Side-chain swaps in a minibinder against the tyrosine-protein kinase PtkA

The starting design is a helical minibinder of 90 residues, modelled against the tyrosine-protein kinase PtkA from Coriobacteriia.

Target sequence: MARAKAVLFDNDGTLVDTAELLLKTFRYATRAVLNREFTDEQLMRGVGIPLADQMYDFTDDPVEAEELLRVYRAYNKTIHDEMISVFPGIPELLLALERAGIRLGVVTSKRHDVCQHGLEICGIADRFEFVVGSDDCSEHKPKPGPVLYGCELLGIDPSEAVYVGDSPYDILAGRAAGVRTLGVTWGVFSRRQIAEAAEPTFWAHDAAEAARILGVS

Starting binder sequence: RARALLERLADDGLSDADYWRLASEIAELPPEEQVEVMERSPAAAVFFRAYDPSSYRALLRRLGDEDPEAAERLKRKLREERERRRREGQ

The two are predicted to dock like this:
Amino acid sequence: MARAKAVLFDNDGTLVDTAELLLKTFRYATRAVLNREFTDEQLMRGVGIPLADQMYDFTDDPVEAEELLRVYRAYNKTIHDEMISVFPGIPELLLALERAGIRLGVVTSKRHDVCQHGLEICGIADRFEFVVGSDDCSEHKPKPGPVLYGCELLGIDPSEAVYVGDSPYDILAGRAAGVRTLGVTWGVFSRRQIAEAAEPTFWAHDAAEAARILGVS
Amino acid sequence: RARALLERLADDGLSDADYWRLASEIAELPPEEQVEVMERSPAAAVFFRAYDPSSYRALLRRLGDEDPEAAERLKRKLREERERRRREGQ
Repeated sequence: MARAKAVLFDNDGTLVDTAELLLKTFRYATRAVLNREFTDEQLMRGVGIPLADQMYDFTDDPVEAEELLRVYRAYNKTIHDEMISVFPGIPELLLALERAGIRLGVVTSKRHDVCQHGLEICGIADRFEFVVGSDDCSEHKPKPGPVLYGCELLGIDPSEAVYVGDSPYDILAGRAAGVRTLGVTWGVFSRRQIAEAAEPTFWAHDAAEAARILGVS
Repeated sequence: RARALLERLADDGLSDADYWRLASEIAELPPEEQVEVMERSPAAAVFFRAYDPSSYRALLRRLGDEDPEAAERLKRKLREERERRRREGQ
């Protein structure tokens, strides 16, 4: 098959392991603001969409949603840097893609500056030409806009790109944008959860497999 | 049209992929028809909310201004359906 000219990546659950951070922060915020207990699954179900929208998984009240967001962000800041790491094999994958002349970008539902900071902490920020965060595009995943904007920044046709993600929202957005999709199983969502929403073009169970699928190993 | 979507939504065998596709179709309906579909199918409302949360919230605000009891009823139905799907989806 023809090698992609560019690869776009989701951040949380794909490049950077944030699951424990997110879970701990959601649990703290929902306890502090709502005095309620949620299961791990309930807390993490909306991961992959913008954080402000995720707050409405826990409440219908916009005042409570704003307070959840404020408390979440304040607590997250205190534990973020020590709780995140790059997934095994990701630095090697990014280097192999770069050496093959494949252009790299990040497309995430996280705010631009928060995502950029996390990539810097993980030592991989300089591999990417850009970050498209939730504040860089008026449309959000599962809609195709952010992925299409990533392709626009690269000046390429969507058919020449692959979007790599670990969530249903990633695969839905990529398919709607007309890019090939690579679903990864090492992140927040199971293969079943992803496949139930939309089947990706390819699957990878670790970064080495992703490298082989993308034609760089 | 809402009626055609509601006929498709009456199928008990719909997959999550079906609901995501229907959510994008609901997004193209006029607001009053969006409300009708979501009131008749709480599952469709769950997926539409996930598909376009800002549009969902704008719709609820508009409905709340016009018919507060209908807005509260829709919110309750959605909460109950999310809880049901959490119990069954895991």

The binder lies across two regions of the target. In one, its second helix sets Trp20 against target Pro142, Tyr169, Leu172 and Ala197, while binder Tyr51 and Asp52 meet the loop carrying Lys143. In the other, binder Arg49, Arg57, Arg79 and Arg82 face the target's acidic Asp53, Asp57 and Asp60.

All structures and binding effects described here are computed estimates, which only experiments could confirm. Each design is compared with its parent, the best design up to that point, and swaps are always made in the binder.

1. Phenylalanine in place of Ala17 gives a large predicted loss. The alanine's backbone hydrogen-bonds to that of target Glu196, whereas the new design cannot be placed reliably. Backbones this close may leave little room for a rigid ring.

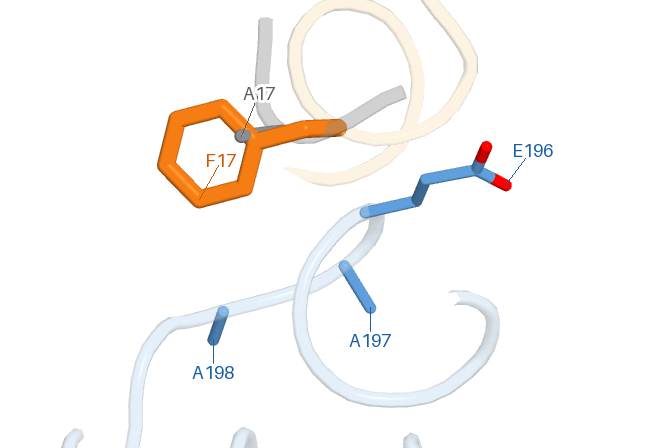
Phenylalanine in place of Ala17 near target Glu196, Ala197 and Ala198, with the old side chain gray, the new one orange and target residues blue. Only one of the repeated predictions is pictured each time, with dashes for its possible hydrogen bonds; the text counts only contacts that most of the models share.

2. With leucine in place of Arg79, the modelled interface deteriorates. The arginine forms a salt bridge with target Asp60, but leucine makes no lasting contact. A shorter, uncharged side chain seems a poor partner for this carboxylate.

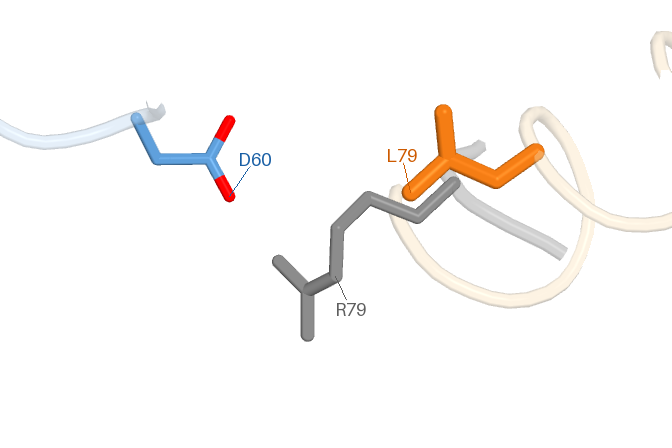
Leucine in place of Arg79, with target Asp60.

3. Isoleucine in place of Tyr51, together with tyrosine in place of Arg86, is predicted to be strongly deleterious. In the parent, Tyr51 rests against target Pro142 and Lys143, and Arg86 touches target Gln42 near the like-charged Arg45. The new design has no dependable binding position, and the two swaps' effects cannot be separated.

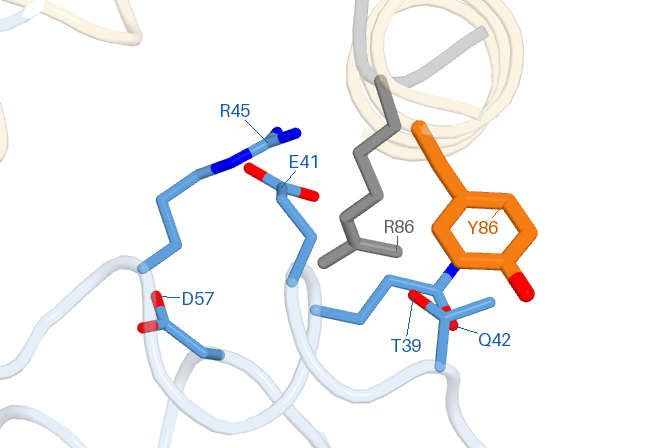
Tyrosine in place of Arg86, laid onto the parent's pose near target Gln42, Arg45 and Asp57.

4. Arginine in place of Lys75 is predicted to be neutral, and the parent is retained. The lysine lies against target Asp60, while arginine keeps the charge without a consistent contact. That particular contact therefore appears to contribute little.

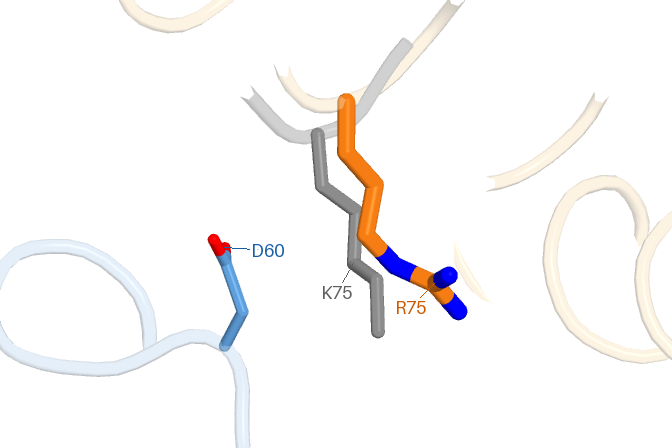
Arginine in place of Lys75, with target Asp60.

5. Aspartate in place of Ala27 brings a predicted gain. Alanine has no regular contact with the target, but aspartate forms a salt bridge with target Lys143, which already pairs with binder Asp52. A second carboxylate probably complements this positive charge further. This design becomes the parent.

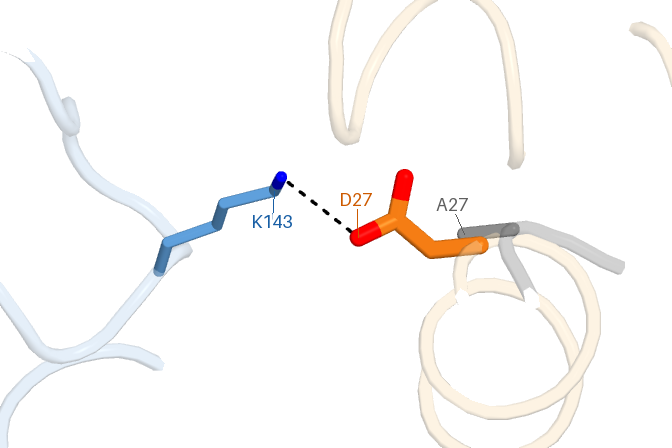
Aspartate in place of Ala27, with target Lys143.

6. With glutamine in place of Tyr51, the modelled interface deteriorates sharply. The tyrosine covers target Pro142 and Lys143; without it, the binder's placement becomes uncertain. A flexible amide presumably cannot supply the flat surface that an aromatic ring offers to proline and to lysine's hydrocarbon stem.

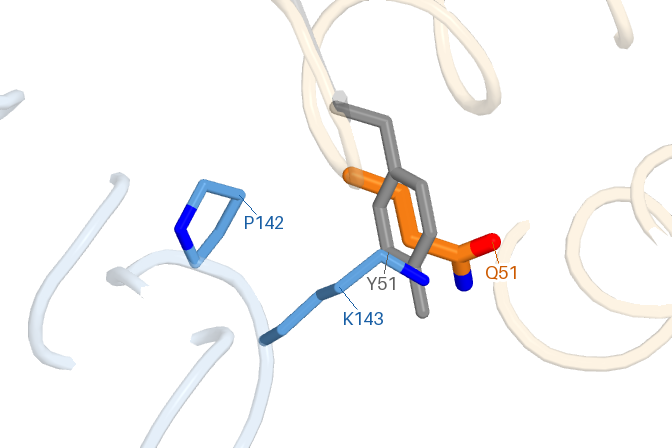
Glutamine in place of Tyr51, with target Pro142 and Lys143.

7. Asparagine in place of Asp27 and serine in place of Asp52 together cause a large predicted loss. Both carboxylates that pair with target Lys143 are removed, and no reliable arrangement of the complex emerges. Neutral polar groups seem inadequate here, although each swap's share is unknown.

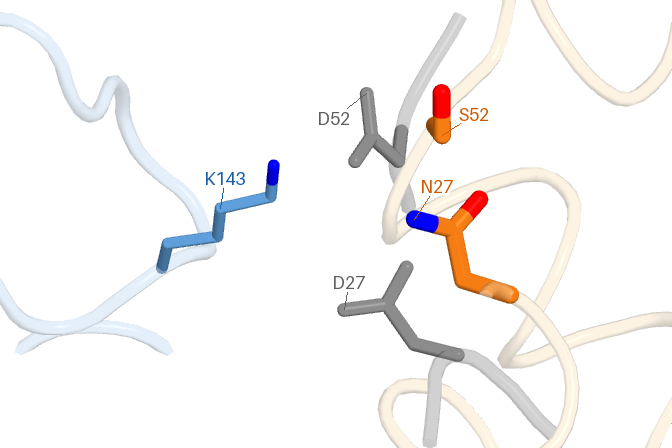
Asparagine in place of Asp27 and serine in place of Asp52, with target Lys143.

8. Tyrosine in place of Asp16 is predicted to be highly deleterious. The aspartate sits near the like-charged target Glu196, and tyrosine removes that apparent repulsion while lying against the same residue. These contacts do not explain the result.

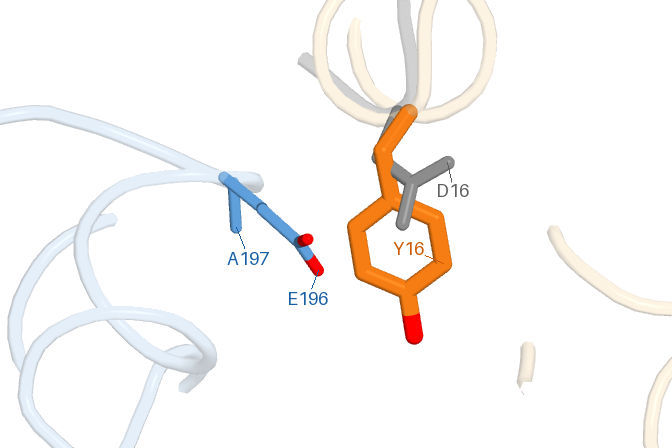
Tyrosine in place of Asp16, with target Glu196 and Ala197.

9. Phenylalanine in place of Tyr51 produces a predicted loss. Both rings lie against target Pro142 and Lys143, which may be why this swap costs less than glutamine does. The missing hydroxyl appears to matter too, though no specific contact accounts for it.

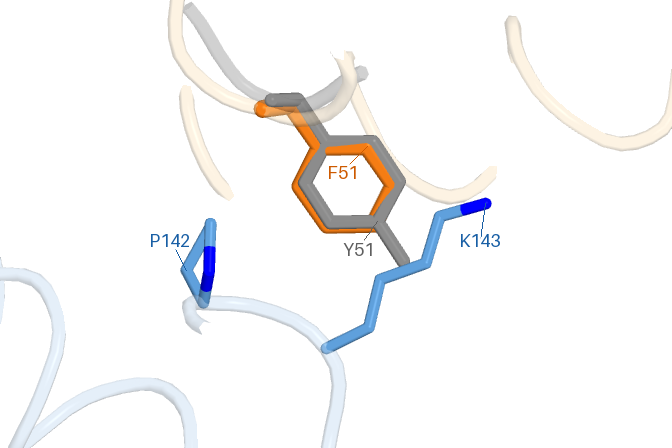
Phenylalanine in place of Tyr51, with target Pro142 and Lys143.

10. With tyrosine in place of Trp20, the modelled interface deteriorates greatly. In this parent, tryptophan spans target Tyr169, Leu172 and Ala197. Tyrosine reaches only the last two, and binder Tyr51 also loses contact with target Pro142. The larger indole probably covers this hydrophobic patch better and helps seat the neighboring contacts.

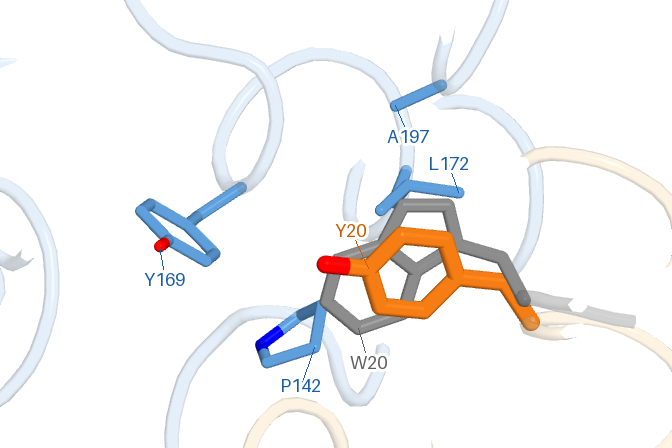
Tyrosine in place of Trp20, with target Pro142, Tyr169, Leu172 and Ala197.

11. Alanine in place of Arg57 leads to a large predicted loss. Arginine forms a salt bridge with target Asp53 and leans on target Tyr56. Alanine keeps only the Tyr56 contact, suggesting that the charge pair is important, perhaps along with the longer side chain's surface.

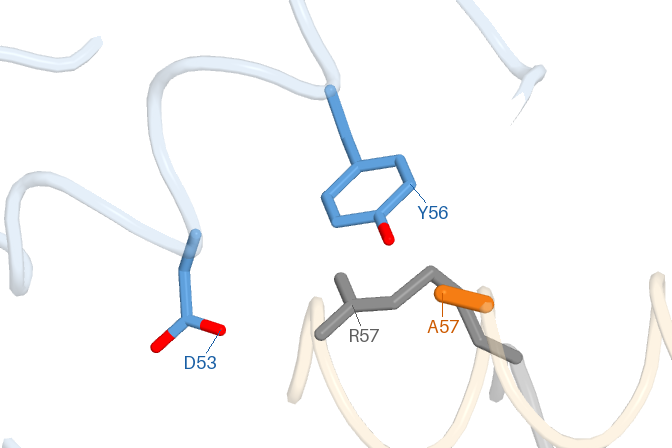
Alanine in place of Arg57, with target Asp53 and Tyr56.

12. Lysine in place of Arg49, combined with glutamate in place of Arg61, is predicted to be beneficial. Lys49 preserves a hydrogen bond to the backbone of target Tyr56, while the salt bridge shifts from target Asp57 to Asp60. Neither residue at position 61 holds a contact with the target, and binder Arg86 no longer sits close to the like-charged target Arg45. Either swap could be responsible, and both pass into the new parent.

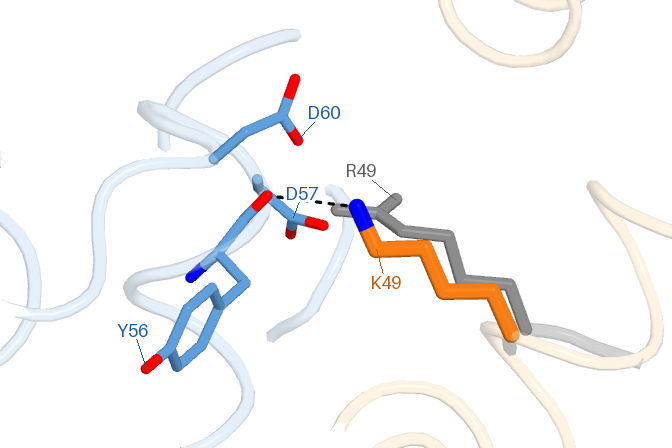
Lysine in place of Arg49, with target Tyr56, Asp57 and Asp60.

13. Glutamine in place of Pro53 incurs a large predicted loss. Both residues touch target Asp53, so the contacts offer no explanation. One possibility is that proline's constrained backbone helps shape the start of the binder's fifth helix, just after Tyr51 and Asp52.

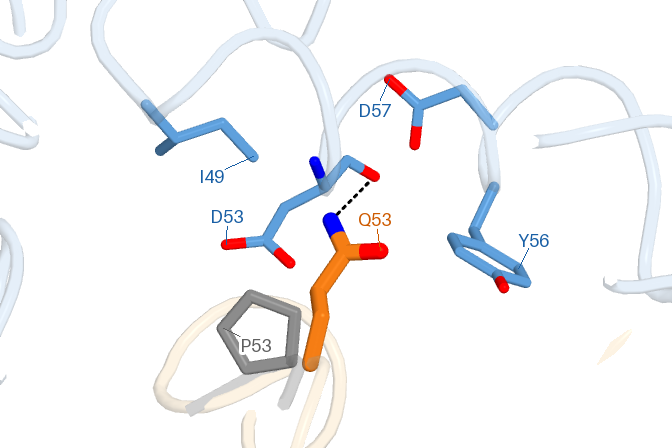
Glutamine in place of binder Pro53, with target Ile49, Asp53, Tyr56 and Asp57.

14. With aspartate in place of Arg86, the modelled interface improves. Arginine only grazes target Gln42 and Arg45, whereas aspartate forms a salt bridge with Arg45. Binder Arg82 also comes to rest against Arg45, while binder Lys49 gives up its bridge to target Asp60. The new charge pair seems to outweigh that cost, and this design becomes the parent.

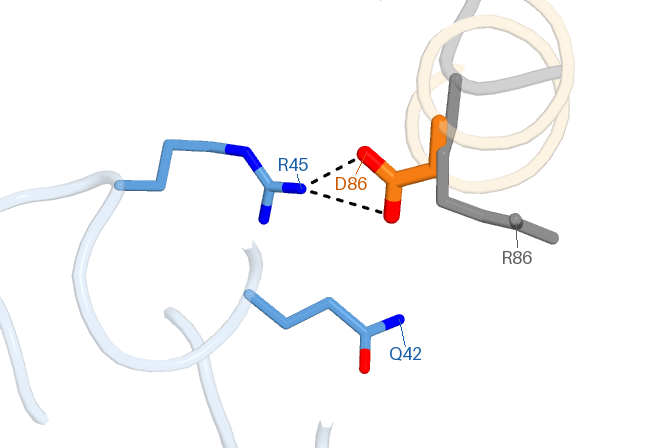
Aspartate in place of Arg86, with target Gln42 and Arg45.

15. Tyrosine in place of Arg57 is predicted to be deleterious. The ring still meets target Tyr56, but the salt bridge to target Asp53 disappears, and binder Lys49 no longer lies against Tyr56. Together with the alanine result, this suggests that bulk cannot fully replace positive charge here.

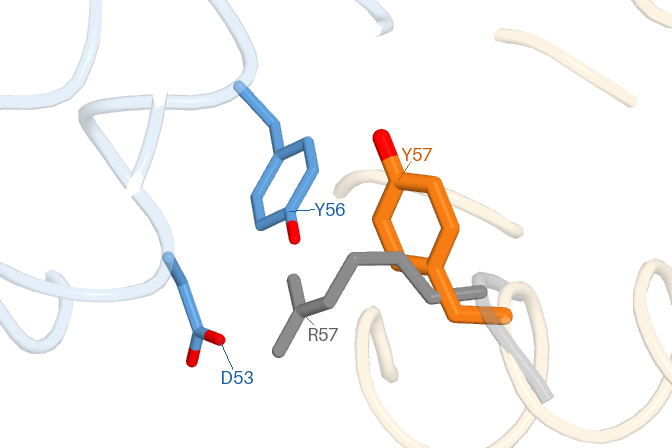
Tyrosine in place of Arg57, with target Asp53 and Tyr56.

16. Glutamine in place of Ala17, along with arginine in place of Asp86, yields a predicted loss. Gln17 keeps the backbone bond to target Glu196, adds a hydrogen bond to the backbone of Ala195, and touches Ala197 and Ala198. Arg86, however, trades the salt bridge with target Arg45 for a like-charge encounter. Binder Lys49 and Arg82 also stop resting on target Tyr56 and Arg45, respectively. Undoing the favorable swap at position 86 plausibly contributes, leaving glutamine's own effect unresolved.

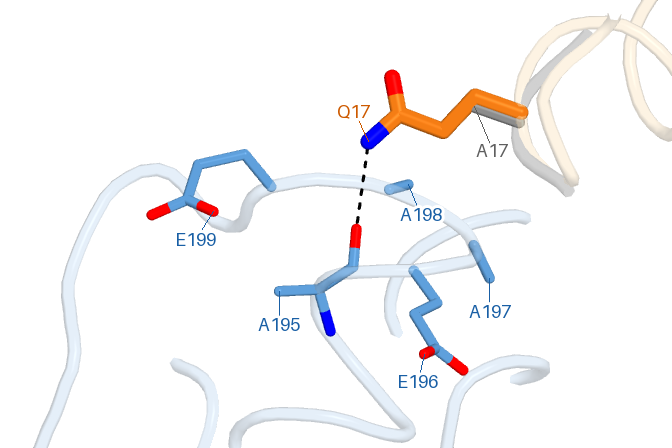
Glutamine in place of Ala17, with target Ala195, Glu196, Ala197 and Ala198.

17. Alanine in place of Ser54 leaves the modelled interface about as good as before, so the parent stays. Either residue merely brushes target Asp53, suggesting that the hydroxyl contributes little. Binder Trp20 picks up a contact with target Pro142, without a clear predicted benefit.

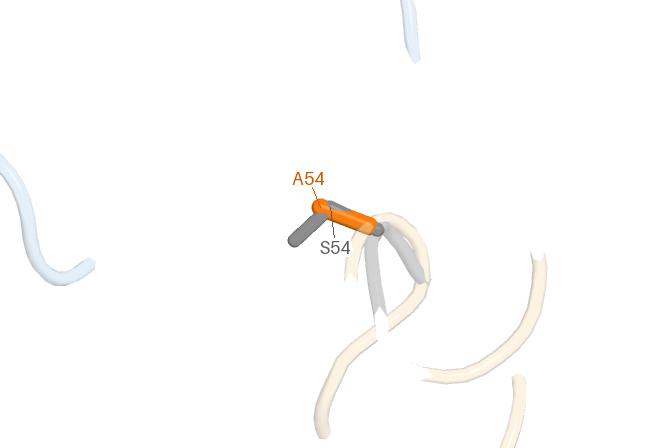
Alanine in place of Ser54, with no target residue close enough to be drawn.

The best design overall is design 14, which carries aspartate in place of Ala27, lysine in place of Arg49, glutamate in place of Arg61 and aspartate in place of Arg86. It shows a large predicted gain over the start, and its interface is modelled with confidence.

Final binder sequence: RARALLERLADDGLSDADYWRLASEIDELPPEEQVEVMERSPAAAVFFKAYDPSSYRALLERLGDEDPEAAERLKRKLREERERRDREGQ

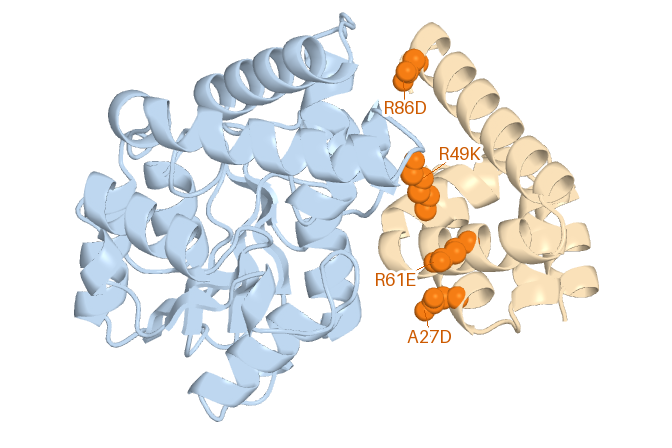
The whole final complex, with the target pale blue, the binder pale orange and the side chains that differ from the start shown as orange spheres.

Against this target, the predictions favor aromatic anchors surrounded by complementary charges. Binder position 20 is best served by tryptophan over target Tyr169, Leu172 and Ala197, and position 51 by tyrosine against target Pro142 and Lys143. Acidic side chains suit positions 27 and 52, facing target Lys143, and position 86, facing target Arg45. Arginine suits positions 57 and 79, opposite target Asp53 and Asp60. Lysine at 49, tested only alongside glutamate at 61, maintains the bond to the backbone of target Tyr56.

The predictions also favor keeping binder Pro53 and avoiding aromatic rings at positions 16 and 17, beside target Glu196. They argue against shrinking either anchor, stripping the charges that face target Lys143, Asp53 or Asp60, or putting arginine back at position 86. The conservative swaps at binder positions 54 and 75 make little predicted difference.